# Fitting a nanobody to a Bacteroidota carrier domain

A histidine, the first of two in a row, sits just beyond a pair of phenylalanines in our target, a carrier domain-containing protein from Bacteroidota. Its ring can donate a hydrogen bond, accept one or lie against nonpolar atoms. The target sequence may cover just one domain of the full protein.

Target sequence: MEQVKDKQFLLDYIKTEFLSNTEIEGFNEDTPLVSSRIMDSISTIQLVDFIEKEFEVEFFHHEVDQENLDSVNLMWEFIKSKKQ

The binder is a 123-residue nanobody (VHH), whose three variable loops are CDR1, CDR2 and CDR3.

Starting sequence: QVQLVESGGGLVQAGGSLRLSCAASGRLFIGSAPAWFRQAPGKEREFVAAVLPLDETKYADSVKGRFTISRDNAKNTVFLQMNSLKPEDTAVYYCAAVLLDSNDLDAENAVYWGQGTQVTVSS

The predicted pose of the binder on its target:
Amino acid sequence: MEQVKDKQFLLDYIKTEFLSNTEIEGFNEDTPLVSSRIMDSISTIQLVDFIEKEFEVEFFHHEVDQENLDSVNLMWEFIKSKKQ
Amino acid sequence: QVQLVESGGGLVQAGGSLRLSCAASGRLFIGSAPAWFRQAPGKEREFVAAVLPLDETKYADSVKGRFTISRDNAKNTVFLQMNSLKPEDTAVYYCAAVLLDSNDLDAENAVYWGQGTQVTVSS
């Protein structure tokens, strides 16, 4: 219960939950996830649900888009913008 | 406690057009997609169209090419543009929020329903 919920936490979750069946070399915080089609609509919603719960932020449906979700860096910037 | 309110139904002659609106009173559960269903007399409620995450859309085969679903993010509103209407499109049209835990957009997965708006297409 005292795990730090930072960018690395998000990166590790994505690697474990969405990339475990994929042989992606060099996965990092800038790796495209939506534009590359690694994530589809269902996996994207699953990830958004996780982000909302773990980081205590809310998405509107129009915010579930490539601009906010195409990389861990973009997701992290969105999370920070919601926590101000 | 989100409420969905449909509007725009009415009577139209075959070949005509109608635009349905669905306004949500608040934020829809993010794990759901806004969708339209319809129910003709004596039939089961059937899927018409949905707006999926990442601005994808899905349509029933019977309406492809004639109906267009869209979203106005600023107004929290979903629209169904219905063109080239046929008498068999006559039904009560329902706005719904449907869970996205599978690729199935069935009425059984709807968590919110509007009250419905009547569309009648005369021959």

Every structure and every effect on binding described here comes from computation, not experiment. Residues are numbered sequentially along each chain, without an antibody numbering scheme. All changes are in the binder, and each mutant is built from and compared with the best design so far.

## 1. F29L, S32N, P53K and E56H

This mutant changes Phe29 and Ser32 in CDR1, and Pro53 and Glu56 in CDR2. The starting design cannot be placed reliably on the target, so these residues have no assignable contacts.

The mutant comes out behind in the prediction. Its placement is also uncertain, leaving no structural explanation and no way to separate the four changes.

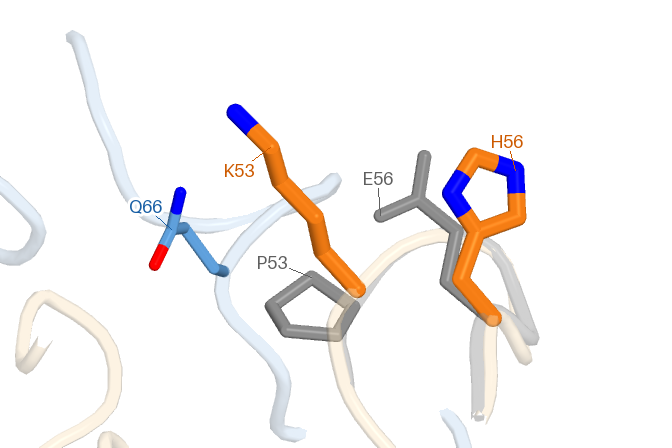
P53K and E56H are shown with target Gln66, the old binder laid onto the new pose, with old side chains gray, new ones orange and target residues blue. In every panel, a dashed line is a polar contact in that particular model; some don't hold up in repeat predictions, and the text doesn't count them.

## 2. N103Y

In CDR3, Asn103, which has no established partner, trades its small amide for an aromatic ring with a hydroxyl.

Predicted binding is about the same, and the starting design stays. The tyrosine alone does not settle the binder in a dependable position.

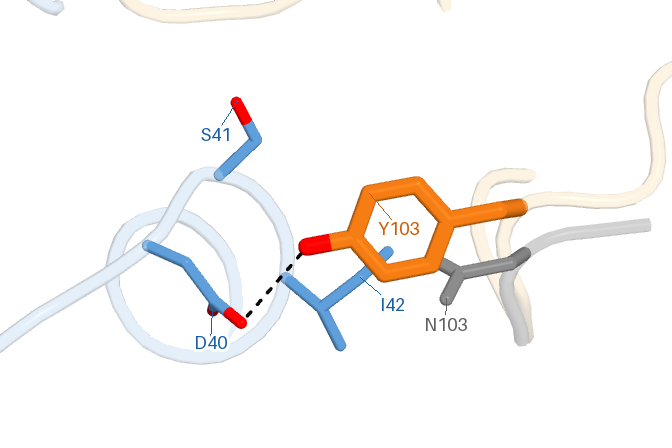
N103Y is shown with target Asp40, Ser41 and Ile42.

## 3. P34R and S102P

CDR1 exchanges Pro34 for a long, positive arginine, while CDR3 exchanges Ser102 for proline. Neither old residue has known contacts.

The pair is predicted to weaken binding. Proline restricts the backbone, so both loops may change shape, but the complex is too uncertain to test that idea.

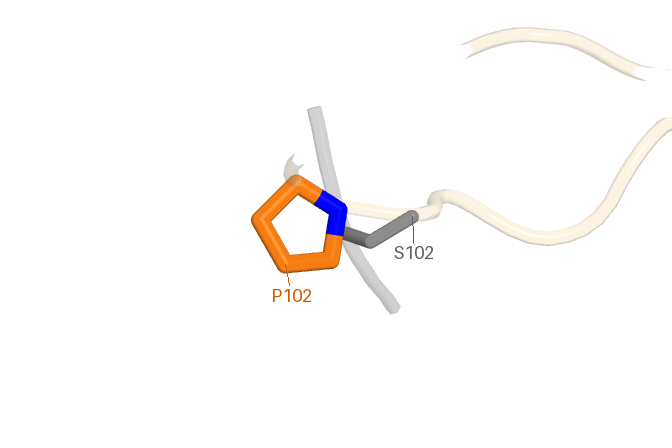
S102P is shown, with no target residue near enough to draw.

## 4. F29Y, P34L, L54Y and N103Y

Tyrosines replace Phe29, Leu54 and Asn103, one in each loop, and leucine replaces Pro34. The old contacts are again unknown.

The mutant ranks level with the starting design and is set aside. This added bulk yields no trustworthy binding arrangement.

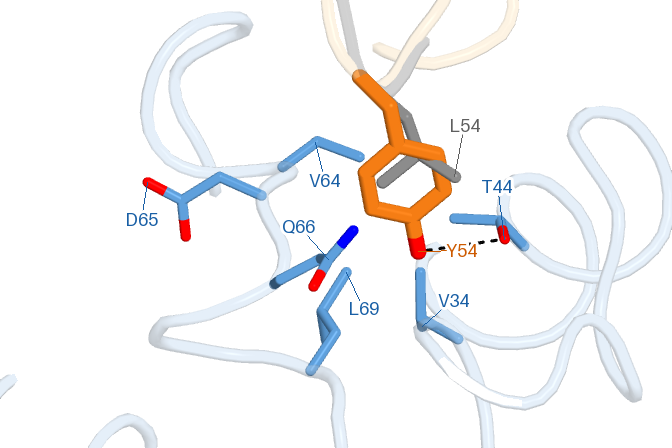
L54Y is shown with target Val34, Thr44, Val64, Asp65, Gln66 and Leu69.

## 5. P53E

Pro53 in CDR2, with no defined partner, becomes a flexible, negatively charged glutamate.

This mutant underperforms in silico. The loss belongs to this one change, but without a reliable complex we cannot tell whether charge or flexibility is responsible.

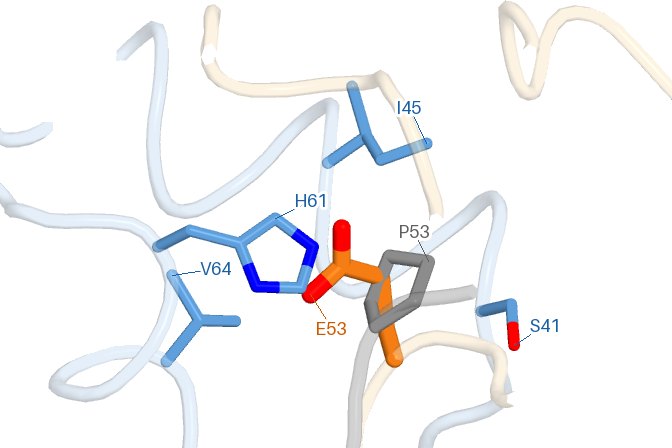
P53E is shown with target Ser41, Ile45, His61 and Val64.

## 6. I30V

Ile30 in CDR1, whose contacts are unresolved, loses one carbon to become valine.

The change is predicted to be tolerated, with no gain, and is not kept. The binder's position remains unclear.

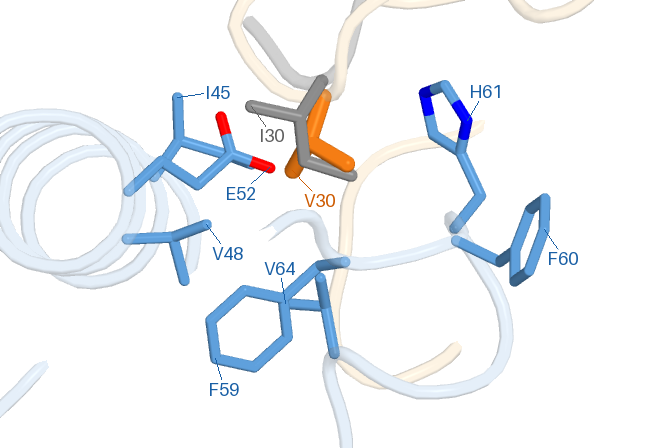
I30V is shown with target residues including Val48, Phe59, His61 and Val64.

## 7. S102T

Ser102 in CDR3 has no assigned contact. Threonine keeps its hydroxyl and adds a methyl group.

The prediction is essentially unchanged, as is common for so conservative a swap. No credible interface emerges, and the starting design remains the best so far.

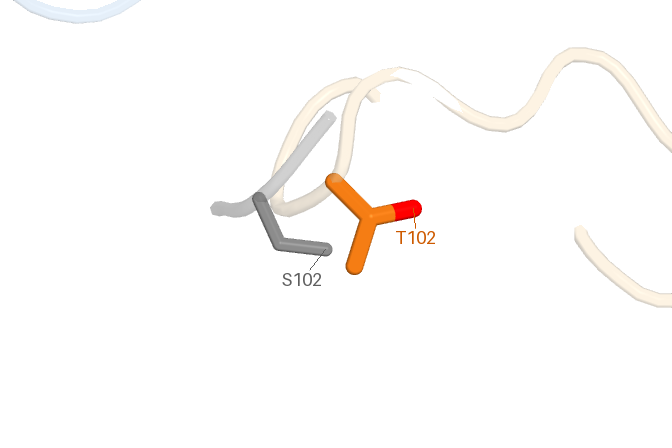
S102T is shown without target residues, as none lies close enough.

## 8. F29V, G31A, K58L and N103Y

In CDR1, Phe29 shrinks to valine and Gly31 gains a methyl group. Lys58 in CDR2 loses its charge, and Asn103 in CDR3 becomes tyrosine. None of the old residues has an established contact.

The mutant comes out ahead in the prediction, and all four changes carry forward.

We now have an interface to read. Binder Tyr103 lies against target Ser41 and Ile42 and hydrogen-bonds to the Ser41 backbone. Binder Val29 only grazes target His61, Ala31 brushes target Ile45, and Leu58 has no consistent partner. The tyrosine suits a spot offering both nonpolar surface and a polar backbone group, yet it made no difference alone in mutant 2. The gain therefore seems to need at least one of the other changes, perhaps through loop shape.

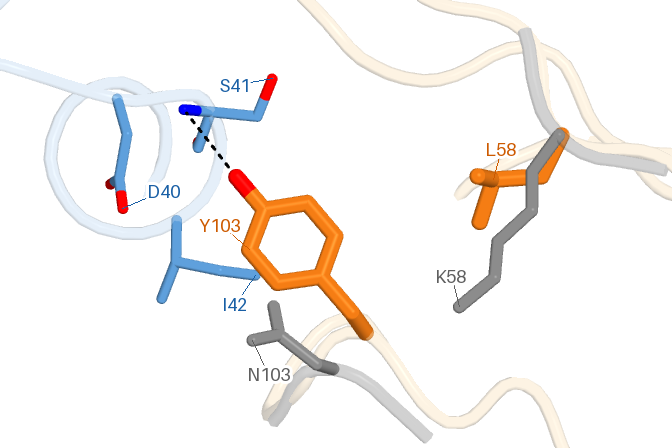
N103Y and K58L are shown with target Asp40, Ser41 and Ile42.

## 9. I30P and S32E

Both changes fall in CDR1. Ile30 rests against target Val48, Glu52, Phe59, His61 and Val64, while Ser32 uses its backbone to hydrogen-bond to target His61.

The pair is predicted to strengthen binding, and this becomes the best design so far.

Binder Pro30 nestles among target Val48, Phe59, Phe60 and Val64 and makes a backbone hydrogen bond to His61. Glu32 keeps the serine's bond. Nearby, binder Leu28 gains a backbone-to-backbone bond with His61, and Pro34 meets that histidine too. Binder Arg27 moves against target Phe60, giving up a salt bridge to Glu52, contact with Glu58 and a bond to the Phe59 backbone. A compact, rigid proline plausibly fits this nonpolar patch and reshapes the loop, though neither change is tested alone.

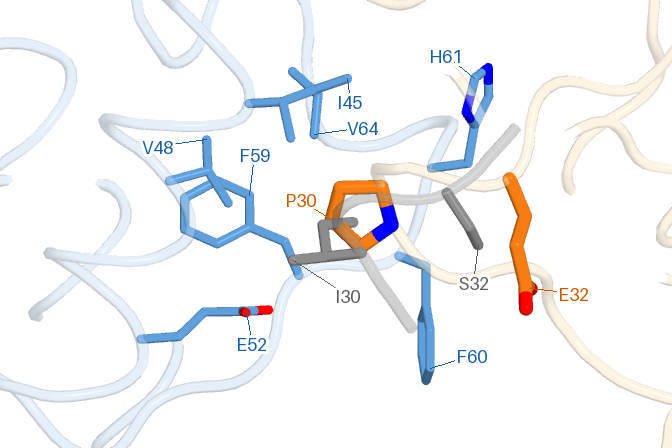
I30P and S32E are shown with target residues including Val48, Glu52, Phe59, Phe60, His61 and Val64.

## 10. R27Y and L54V

Arg27 in CDR1 leans on target Phe60 and His62. Leu54 in CDR2 contacts target Val34, Asp40, Thr44, Val64 and Asp65, and shares a backbone-to-backbone hydrogen bond with Val64.

The mutant ranks about the same, so neither change is kept.

Tyr27 reaches the same partners as arginine, and Val54 retains everything except Asp40. Unless the effects cancel, position 27 does not depend on positive charge here, and position 54 accepts a smaller aliphatic side chain.

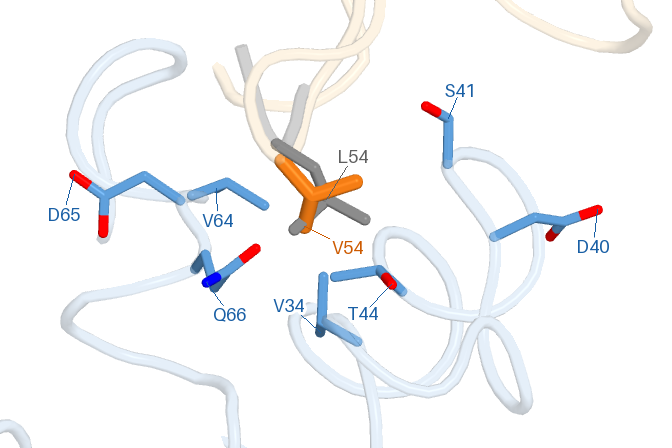
L54V is shown with target residues including Val34, Asp40, Thr44, Val64 and Asp65.

## 11. V29S and P53D

Val29 in CDR1 lightly touches target Phe59 and His61. Pro53 in CDR2 sits against target Ser41, Ile45, His61 and Val64, with a backbone hydrogen bond to Ser41.

These changes are predicted to be severely damaging and are dropped.

Ser29 still skims His61. Asp53 hydrogen-bonds to Ser41 and touches Val64, but leaves Ile45 and His61. Binder Leu54 also loses target Asp40, and binder Glu56 loses a bond to target Ser41. A likely cost is placing a carboxylate, which prefers water, against a partly nonpolar surface. That agrees with mutant 5, although V29S may contribute.

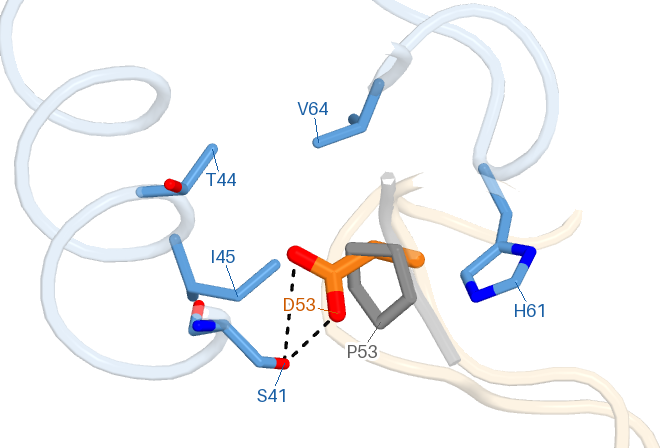
P53D is shown with target Ser41, Thr44, Ile45, His61 and Val64.

## 12. V29P, P30I, A33V and L54F

In CDR1, Val29 grazes target Phe59 and His61, and Ala33 grazes His61. Pro30 occupies the patch around target Val48 and Phe59 and bonds to His61 through its backbone. In CDR2, Leu54 lies between target Val34, Asp40, Thr44, Val64 and Asp65.

The mutant ranks worse, leaving mutant 9 the best design so far.

Pro29 and Val33 make only faint contacts. Ile30 covers much of the same patch, but the hydrogen bonds to target His61 from binder positions 28, 30, 32 and 51 disappear. Phe54 loses Asp40 and Val64, including the backbone bond. Binder Arg27 regains its salt bridge with target Glu52, which apparently cannot offset the disrupted backbone bonding. No single change can be blamed.

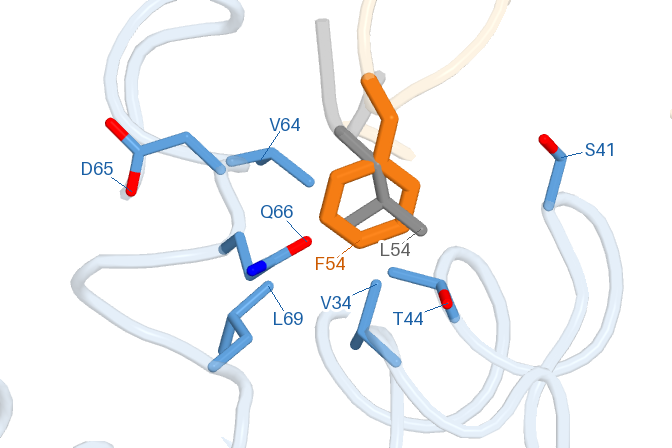
L54F is shown with target residues including Val34, Thr44, Val64, Asp65 and Leu69.

## 13. P53L

Pro53 in CDR2 contacts target Ser41, Ile45, His61 and Val64, and its backbone bonds to Ser41. Leucine offers a longer nonpolar side chain and a freer backbone.

The mutant outperforms in silico and becomes the best design so far.

Leu53 keeps those interactions and also reaches target Thr44. Binder Leu52 gains contact with Ser41 and a backbone bond to His61, while Glu56 gains a bond to the Ser41 backbone. Binder Pro30 and Glu32 lose their bonds to His61. This isolated change suggests that leucine fills the site better and lets CDR2 settle against the target. It also fits the poorer predictions for mutants with lysine, glutamate or aspartate here.

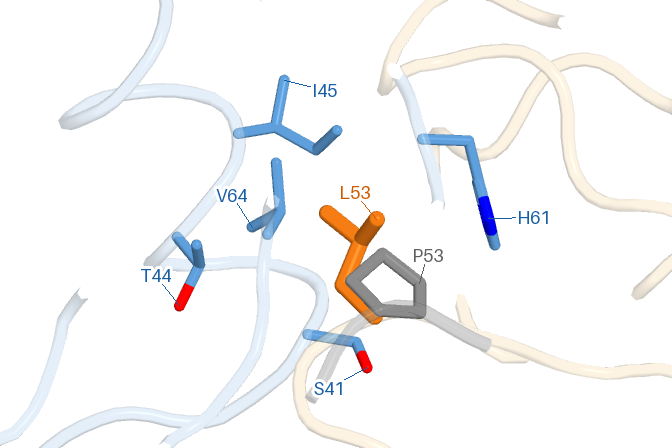
P53L is shown with target Ser41, Thr44, Ile45, His61 and Val64.

## 14. L54F

Leu54 in CDR2 now touches target Val34, Asp40, Thr44, Val64, Asp65 and Leu69, and keeps its backbone bond with Val64. Phenylalanine is also nonpolar, but larger and flat.

The change is predicted to weaken binding sharply and is discarded.

Phe54 loses only Asp40, but other residues suffer. Binder Arg27 loses a hydrogen bond to target His62, Val51 its backbone bond to target His61, and Leu52 its contact with target Ser41. The ring may be too bulky, shifting the binder slightly. That would fit the tolerance of valine in mutant 10 and the setback in mutant 12. The tyrosine in mutant 4 says little, since that design has no reliable placement.

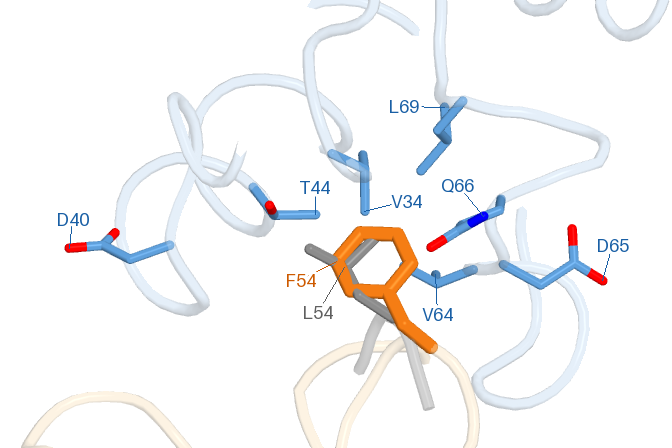
L54F is shown with target residues including Val34, Asp40, Thr44, Val64, Asp65 and Leu69.

## 15. L28F, L52P, D101E and Y103A

Leu28 in CDR1 and Leu52 in CDR2 both make backbone hydrogen bonds to target His61, and Leu52 also touches target Ser41. In CDR3, Asp101 brushes target Ile42, while Tyr103 covers Asp40, Ser41 and Ile42 and bonds to the Ser41 backbone.

The mutant comes out far behind in the prediction and is set aside.

It can no longer be placed with confidence, so new contacts are unknown. Alanine removes the tyrosine's ring and hydroxyl, and proline lacks a backbone NH and may distort CDR2. Either could matter, but the four changes cannot be disentangled.

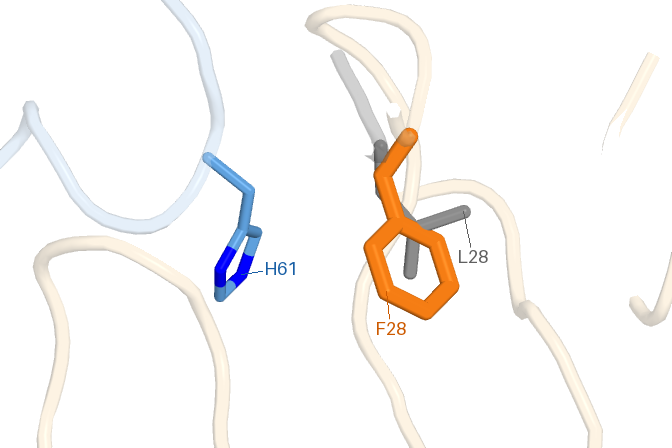
L28F is shown with target His61, the mutant laid onto the earlier design's pose.

## 16. L28I, P30K, L53I and E56Y

In CDR1, Leu28 bonds to the target His61 backbone, and Pro30 meets target Val48, Phe59, Phe60 and Val64. In CDR2, Leu53 fills the site between target Ser41, Thr44, Ile45, His61 and Val64, and Glu56 hydrogen-bonds to Ser41, including its backbone.

This mutant ranks far worse, and mutant 13 stays in place.

No dependable interface remains. Lysine would bring charge to a nonpolar patch, tyrosine cannot reproduce a carboxylate's bonding, and isoleucine branches closer to the backbone than leucine. These are possible reasons only.

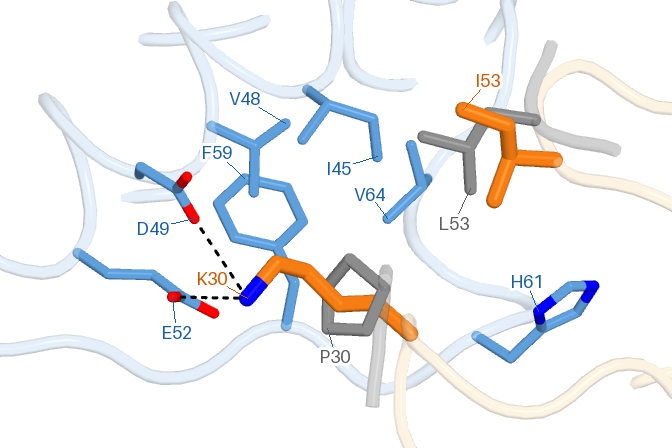
P30K and L53I are shown with target residues including Ile45, Val48, Phe59, His61 and Val64.

## 17. P30I and E56R

Pro30 in CDR1, seated against target Val48, Phe59, Phe60 and Val64, returns to isoleucine. Glu56 in CDR2, hydrogen-bonded to target Ser41, reverses its charge.

The pair is predicted to be highly damaging and is not kept.

The binder again loses its defined position. Isoleucine at 30 is compatible with an interface in mutants 8 and 12, which casts suspicion on arginine, a donor replacing a hydrogen-bond acceptor. Those mutants lack Leu53, however, so the lost proline may matter too.

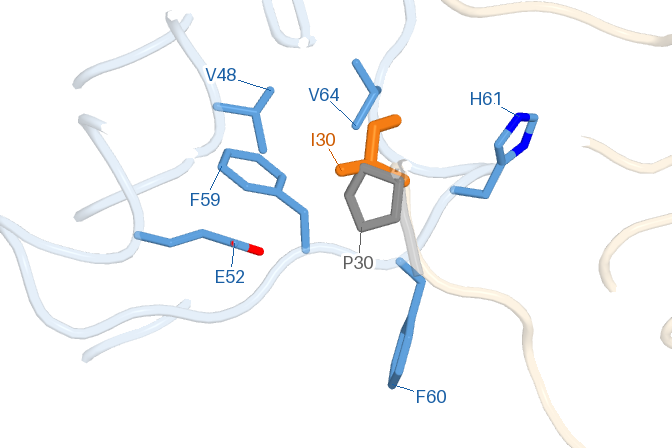
P30I is shown with target residues including Val48, Phe59, Phe60, His61 and Val64, the mutant laid onto the earlier design's pose.

## The best design overall

Mutant 13 carries F29V, I30P, G31A, S32E, P53L, K58L and N103Y. It ranks far better than the starting design, although its predicted interface is only moderately confident.

Final sequence: QVQLVESGGGLVQAGGSLRLSCAASGRLVPAEAPAWFRQAPGKEREFVAAVLLLDETLYADSVKGRFTISRDNAKNTVFLQMNSLKPEDTAVYYCAAVLLDSYDLDAENAVYWGQGTQVTVSS

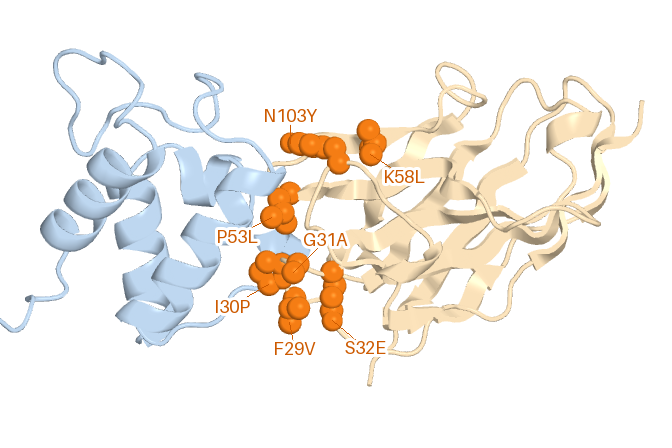
The whole final complex is shown with the target pale blue, the binder pale orange and side chains that differ from the start as orange spheres.

## What this target wants from a binder

The predictions favor a binder that surrounds target His61 with hydrogen bonds, here from the backbones of Leu28, Val51 and Leu52 and from framework Arg71. Binder Arg27, Arg71 and Asn73 contact the neighboring His62. Around target Ser41, the favored designs have a carboxylate at binder position 56 and a tyrosine at 103, while binder Leu100 covers target Ile42 and Ile45.

Between these polar anchors, the predictions favor nonpolar side chains of the proper size: a compact proline at binder position 30 against target Val48 and Phe59, leucine at 53 against Thr44 and Ile45, and leucine or perhaps valine at 54 beside Val34 and Val64.

They disfavor charge at 53 and phenylalanine at 54. Replacing Pro30, Leu52, Glu56 or Tyr103 also looks risky, though that evidence comes only from combined changes. Above all, the predictions favor side chains that fill their sites while preserving the surrounding backbone hydrogen bonds.